# An antibody Fv against an SMI1/KNR4 family protein, side chain by side chain

The starting design is an antibody Fv modelled against an acidic patch of an SMI1/KNR4 family protein from Bacilli.

Target sequence: MNNIDSIMSKYNKQQVSKIKDFLLSEIDSDNIEETIDFVKSNNQEKMGKFQDILYDGGIYSGLFIEGNQYLISSSNRKVLIIDAVSEENGLDKELTRIECSLEDFTFLLRNIKDVLRYEEF

Starting design: VH: QVQLVQSGAEVKKPGASVKVSCKAFGYRFTRKLIHWVRQAPGQGLEWVGWIFPNNGITNYAQKFQGRVTMTRDTSISTAYMELSRLRSDDTAVYYCARINGLYRRLDIWGQGTMVTVSS VL: DIQMTQSPSSVSASVGDRVTIACRASESINSGLNWYQQRPGKAPQLLIHAASKLQSGVPSRFSGSGSGTDFTLTINSLQPEDFATYYCQQNFSGSATFGGGTKLEIK

The two are predicted to dock like this:
Amino acid sequence: MNNIDSIMSKYNKQQVSKIKDFLLSEIDSDNIEETIDFVKSNNQEKMGKFQDILYDGGIYSGLFIEGNQYLISSSNRKVLIIDAVSEENGLDKELTRIECSLEDFTFLLRNIKDVLRYEEF
Amino acid sequence: QVQLVQSGAEVKKPGASVKVSCKAFGYRFTRKLIHWVRQAPGQGLEWVGWIFPNNGITNYAQKFQGRVTMTRDTSISTAYMELSRLRSDDTAVYYCARINGLYRRLDIWGQGTMVTVSS
Amino acid sequence: DIQMTQSPSSVSASVGDRVTIACRASESINSGLNWYQQRPGKAPQLLIHAASKLQSGVPSRFSGSGSGTDFTLTINSLQPEDFATYYCQQNFSGSATFGGGTKLEIK
């Protein structure tokens, strides 16, 4: 019911801005369910870490899908959103990567209009 | 409401250059790659290259290296493709198209710009 | 650079026929293949993405299959509006390399 406020309150203003940028840059009506299916169907390592997405020597490796600027990967019922362009330009991974639960990610994708309006009451 | 609108038809002589514009509406221009694709009369689609409007990085098909330049003006949401040293076999309709996002499909195309190169 | 080979280059068929169009990539592109329809004088329109996923509004008589290097587009029970040129396109390598096209003509 207040799921947007509950989810978005986990993030600071820069992270909220990056989530919105990811949605606007990478998600449309034709890839919502395909993207959700991708993140649900990945059976990842029990370690609970995204060690399968490495940026090394200008190359990302691991299991991910890519778009204009962002990559996404899923492991252990979590979704990692990566701003690949910013990482290539040298920004720290703490600033370029957003982790959310599979459940939160699914909700965000199915409620994009409401997410984009967040903070605009 | 999302659309790409291209500049009008051009007639050029061999050896000249042409610059085609592609103005984006209804989305944040800097977020999505713009591809350029051409089609000679009666022929198939031929990829020319892409530009990422965010940072201006380009990727050109090998065939066009050294003759094509892709640029953008983010203040007016417009991408440009310039092809130099034109030949008669550069006669084609030139399309701009955007990548939708994840899975990189070309979902929105401009109307095309006919470029005719004749002596 | 990934090369896309499309066959046949043209096919003649009648309304109601079933048509299959093939596309082969020079190296594996997983399911990173799109299909476009182009009617004369118009820009291409996306039909299928990720090898088999229909775009919104595309009739169910269109289907795509394949992965790796070999892909097919099938049109069941052709309609008059389906007579157009069809292109495959890889999206795996960051370029948008197209196949040579298949022109579907009325017999």

Numbering runs sequentially along each chain, and antibody residues are marked heavy or light. The structures and binding effects described here, however plausible, are predictions rather than measurements.

CDR-H3 forms the centre of the interface. Heavy L102 and Y103 lie against target I65 and make backbone hydrogen bonds with target E26 and E66, respectively. Around them, heavy R31, R104 and R105 form salt bridges with target D21, E66 and E34. Each mutant is built on, and compared with, the best design so far, called the parent.

## The heavy chain around target N68, Q69 and V85

Heavy I99, in CDR-H3, rests against N68 in a target loop. What does heavy I99F do?

Result: Predicted affinity is far lower, and the parent stays. The mutant cannot be placed reliably on the target, so its contacts are unknown. The ring may be too bulky for this space.

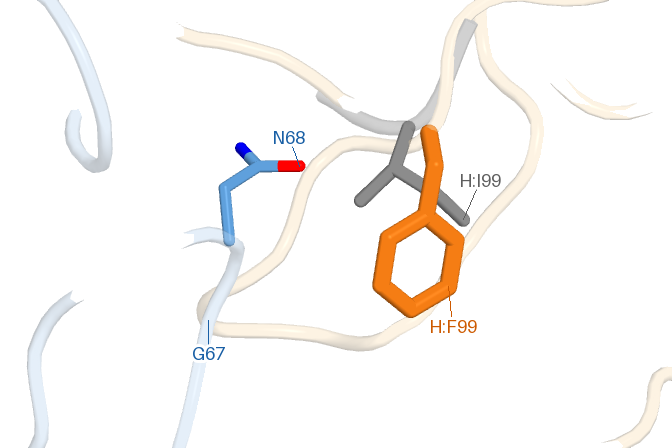
Heavy I99F laid onto the parent's pose near target G67 and N68, with the old side chain gray, the new one orange and target residues blue. These views use one predicted model apiece and draw its polar contacts as dashes; the text counts only contacts that most of the models share.

In CDR-H2, heavy F52 touches target Q69 and V85. How does heavy F52L compare?

Result: The mutant has lower predicted affinity and is set aside. Leucine keeps target Q69 but loses V85, and heavy L102 loses its backbone pairing with target E26. The ring probably spans this surface better.

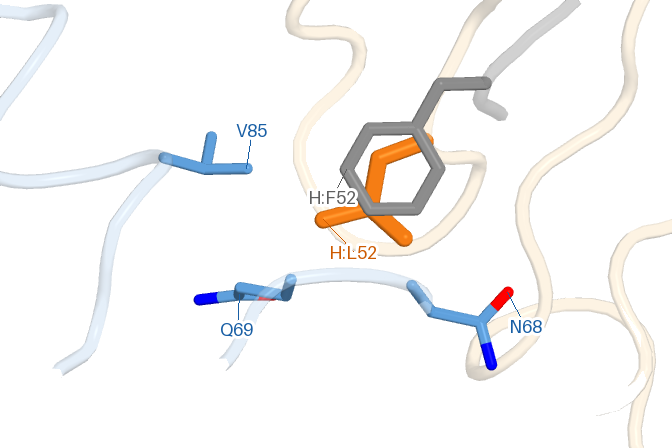
Heavy F52L with target N68, Q69 and V85.

Nearby, heavy N55 only grazes target V85. What happens with heavy N55Y?

Result: Predicted affinity is higher, and this mutant becomes the parent. Tyrosine lies against target V85, suggesting that a longer side chain reaches surface that asparagine mostly misses.

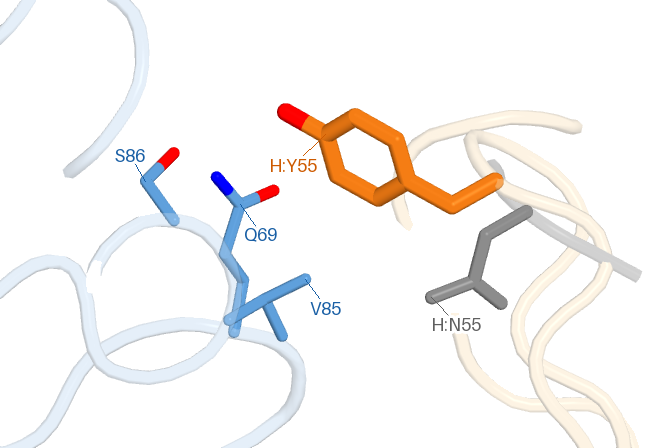
Heavy N55Y with target Q69, V85 and S86.

## Around target I65 and the D21 helix

Light G32, in CDR-L1, has no lasting contact with the target. What follows from light G32R?

Result: The replacement raises predicted affinity and is carried forward. Arginine donates a hydrogen bond to the backbone of target F64, and light S56 gains one to target D30. The long side chain likely bridges a gap that glycine leaves open.

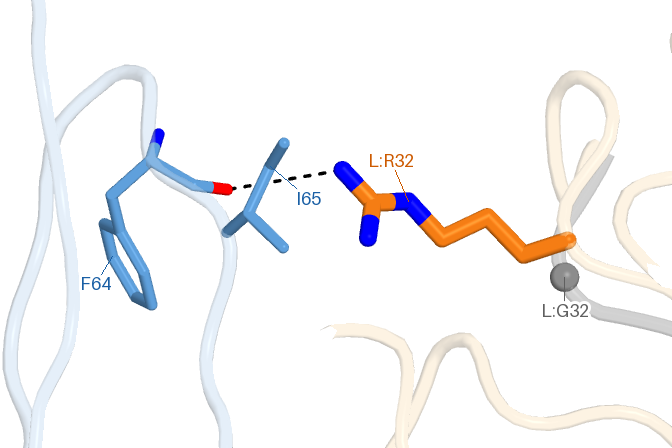
Light G32R beside target F64 and I65.

Heavy N54 brushes target Q69. Heavy Y103 contacts target E34 and I65 and hydrogen-bonds to the backbones of E34 and E66. What do heavy N54R and Y103F do together?

Result: Predicted affinity is higher, and both join the parent. Heavy R54 forms a salt bridge with target D21, and both it and heavy Y55 hydrogen-bond to target Q69. Heavy F103 gives up the hydrogen bond to target E34 but adds contact with T35, while light K53 and S56 lose contacts. The added charge pair, the more hydrophobic ring or both could be responsible.

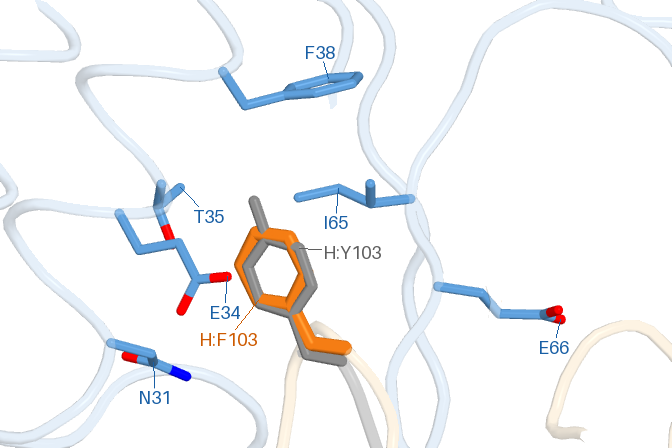
Heavy Y103F among target E34, T35, F38, I65 and E66.

Heavy R31, in CDR-H1, pairs with target D21 and lies along L24 and S25 of the same helix. How does heavy R31Y fare?

Result: Predicted affinity is about the same, so arginine stays. Tyrosine covers the same residues and trades the salt bridge for a hydrogen bond, apparently an even exchange.

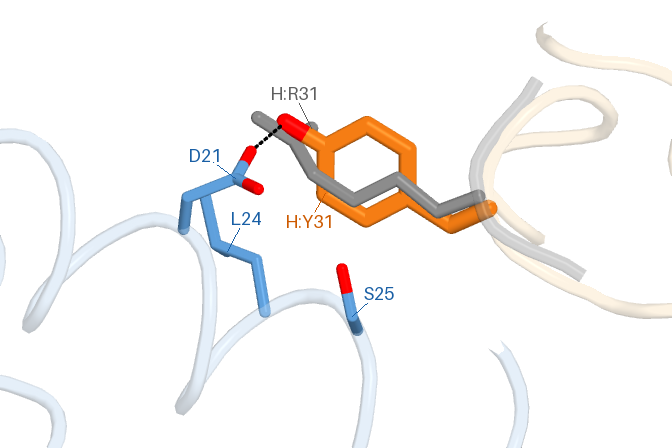
Heavy R31Y with target D21, L24 and S25.

Heavy L102 nestles among target F22, E26, I27, T35, I65, E66 and I72. What is the effect of heavy L102H?

Result: Predicted affinity is far lower, and leucine is retained. Histidine keeps the backbone pairing with target E26 and adds a hydrogen bond to the backbone of Y70, but loses I27 and T35. Burying a polar ring in this largely hydrophobic pocket probably costs more than the new bond returns.

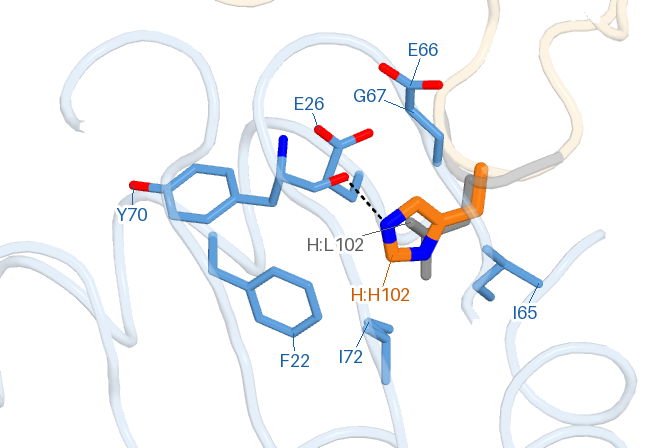
Heavy L102H among target F22, E26, I65, Y70 and I72.

## CDR-H2 and CDR-H1 beside target V85 and N68

Heavy Y55 touches target V85 and hydrogen-bonds to Q69. What does heavy Y55R change?

Result: Predicted affinity hardly moves, and tyrosine stays. Arginine only skims target V85 and N89, so the contacts do not explain the tie. Side-chain length may matter more here than the ring itself.

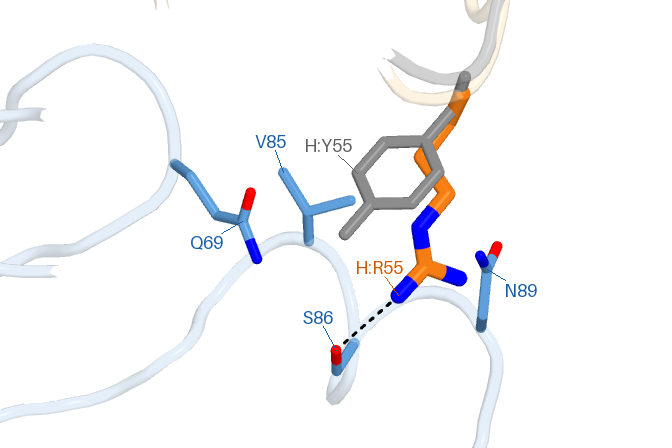
Heavy Y55R near target Q69, V85 and N89.

Heavy I57 makes glancing contact with target V85. What about heavy I57R?

Result: The mutant matches the parent in predicted affinity and is not kept. Arginine forms a salt bridge with target E88, but competition from water may leave that pair worth little.

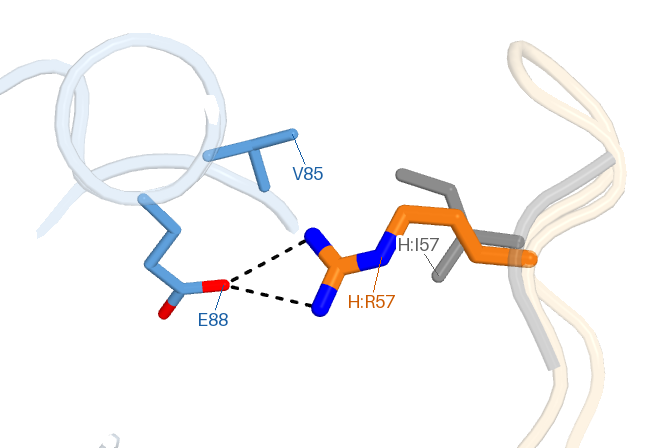
Heavy I57R with target V85 and E88.

Heavy L33 meets target N68 through its side chain and a backbone hydrogen bond. How does heavy L33S compare?

Result: Predicted affinity is similar, and the parent stands. Serine keeps the backbone bond and adds its own to target N68, while heavy K32 loses contact with that residue and heavy R104 loses its salt bridge to target E66. The gains and losses may cancel.

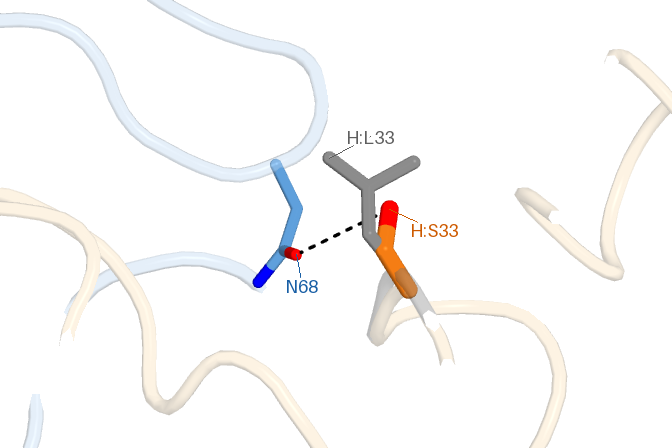
Heavy L33S beside target N68.

## Facing target E34 and E66

Heavy F103 sits against target E34, T35 and I65. Heavy R104 pairs with target E66 and hydrogen-bonds to the backbone of G67. What happens with heavy F103R and R104K?

Result: The pair gives far lower predicted affinity and is dropped. Heavy R103 pairs with target E34 and touches F38 but leaves T35 and I65. Heavy K104 keeps target E66 but loses G67, and heavy L102 loses its backbone pairing with target E26. Disturbed packing at the centre is a likely cause, though neither replacement can be blamed alone.

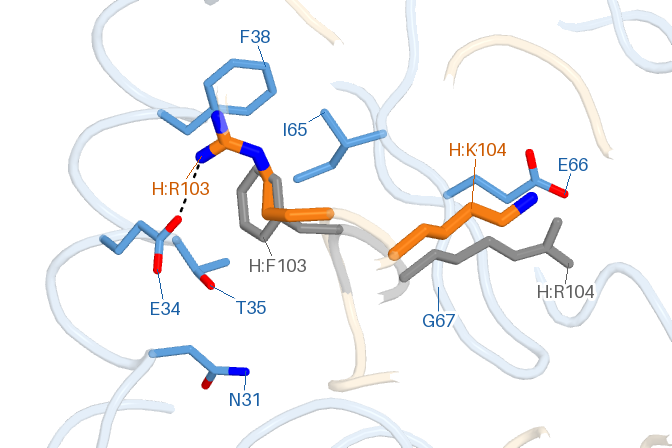
Heavy F103R and R104K with target E34, T35, F38, I65, E66 and G67.

Neither heavy R28 in CDR-H1 nor light G94 in CDR-L3 consistently touches the target. What do heavy R28N and light G94R do?

Result: Predicted affinity is higher, and both are carried forward. Light R94 forms salt bridges with target E66 and E88, light S56 regains its bond to target D30, and heavy N28 stays out of contact. Bridging these acids is a plausible explanation, but the replacements are not tested separately.

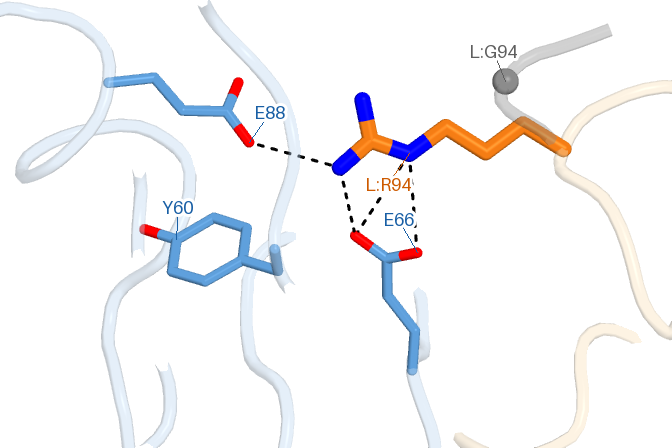
Light G94R with target Y60, E66 and E88.

Light H49, a framework residue, hydrogen-bonds to target E34. How does light H49R fare?

Result: There is little change in predicted affinity, so histidine stays. Arginine makes a salt bridge with target E34 and a hydrogen bond to the backbone of D30. Heavy R105 already pairs with target E34, which may limit the value of another charge.

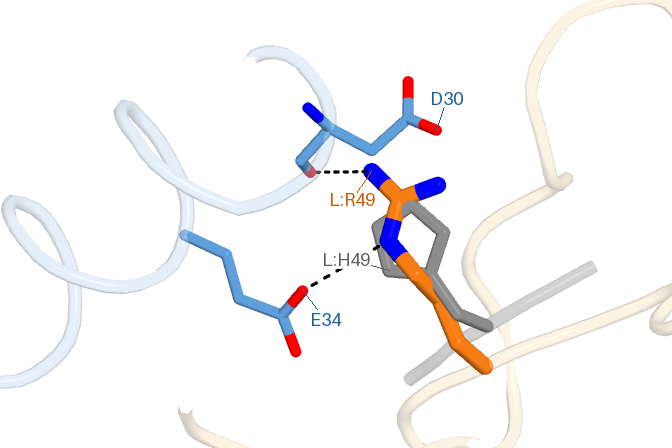
Light H49R with target D30 and E34.

## Along the target from D21 to T35

Heavy R31 still contacts target D21, L24 and S25. What does heavy R31S do?

Result: Predicted affinity holds level, and the parent is unchanged. Serine touches only target S25, and light Q55 loses its bond to target D30. With tyrosine and serine both tolerated, this salt bridge seems dispensable, perhaps because heavy R54 also pairs with target D21.

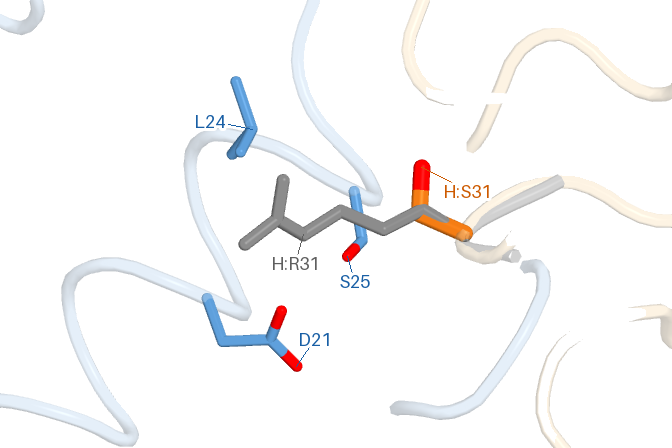
Heavy R31S with target D21, L24 and S25.

Heavy F103 contacts target E34, T35 and I65 and pairs with the E66 backbone, while heavy R105 bridges target D28 and E34. What follows from heavy F103K and R105H?

Result: Predicted affinity is far lower, and neither is kept. Heavy K103 touches only target N31, heavy H105 has no stable partner, and heavy I99 loses target N68. Losing the ring, the salt bridges or both probably loosens CDR-H3.

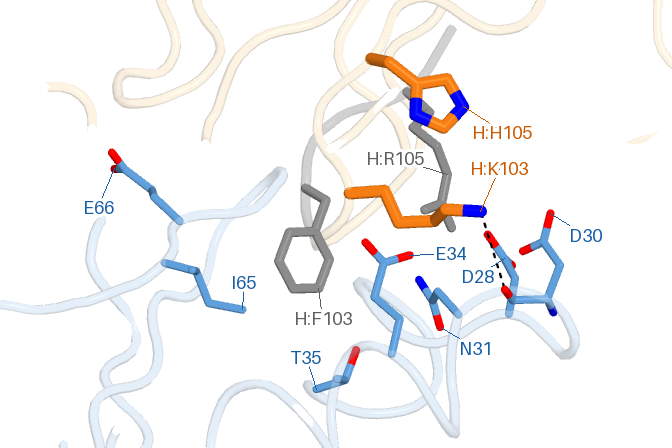
Heavy F103K and R105H with target D28, N31, E34, T35, I65 and E66.

Light S31 makes no regular target contact, while light S56, in CDR-L2, hydrogen-bonds to target D30. How does a mutant with light S31H and S56A compare?

Result: Its predicted affinity is about equal, so the parent stays. Neither new residue engages the target, and light Q55 also loses its bond to target D30. These hydrogen bonds appear to contribute little.

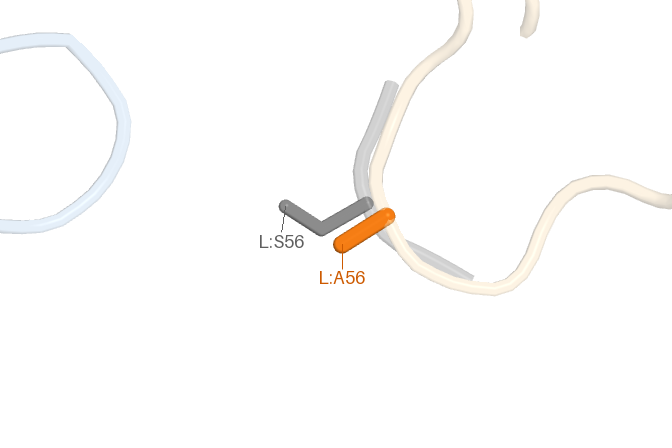
Light S56A, with the parent laid onto the mutant's pose and no target residue close enough to draw.

## The whole interface

The best design carries heavy R28N, N54R, N55Y and Y103F with light G32R and G94R. Its predicted affinity is far higher than the starting design's, and its interface is modelled with confidence.

Final design: VH: QVQLVQSGAEVKKPGASVKVSCKAFGYNFTRKLIHWVRQAPGQGLEWVGWIFPRYGITNYAQKFQGRVTMTRDTSISTAYMELSRLRSDDTAVYYCARINGLFRRLDIWGQGTMVTVSS VL: DIQMTQSPSSVSASVGDRVTIACRASESINSRLNWYQQRPGKAPQLLIHAASKLQSGVPSRFSGSGSGTDFTLTINSLQPEDFATYYCQQNFSRSATFGGGTKLEIK

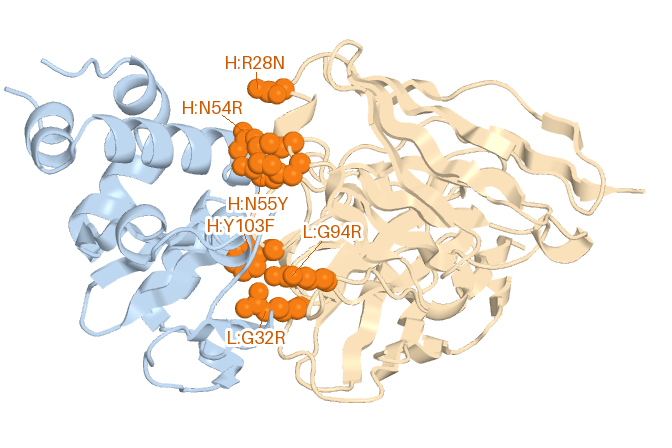
The final complex, with the target pale blue, the binder pale orange and side chains that differ from the start as orange spheres.

For this target, the predictions favor a hydrophobic CDR-H3 centre: leucine at heavy 102 among target F22, I65 and I72, and phenylalanine at heavy 103, both held by backbone hydrogen bonds. Beside it, they prefer isoleucine over phenylalanine at heavy 99, phenylalanine over leucine at heavy 52, and a long side chain such as tyrosine or arginine at heavy 55.

Around that centre, they favor arginine at light 32, reaching the target backbone. The best design also meets the target's acids with arginines at heavy 54, 104 and 105 and light 94, although the evidence for each comes from paired replacements. An extra salt bridge is no guarantee: arginine at heavy 57 or light 49 leaves predicted affinity level. Heavy 31 and 33 and light 31 and 56 also tolerate the replacements tried.

What the predictions most disfavor is disturbing CDR-H3, whether with a bulky ring at heavy 99, a polar ring at heavy 102, or a positive charge at heavy 103 combined with the loss of a nearby arginine.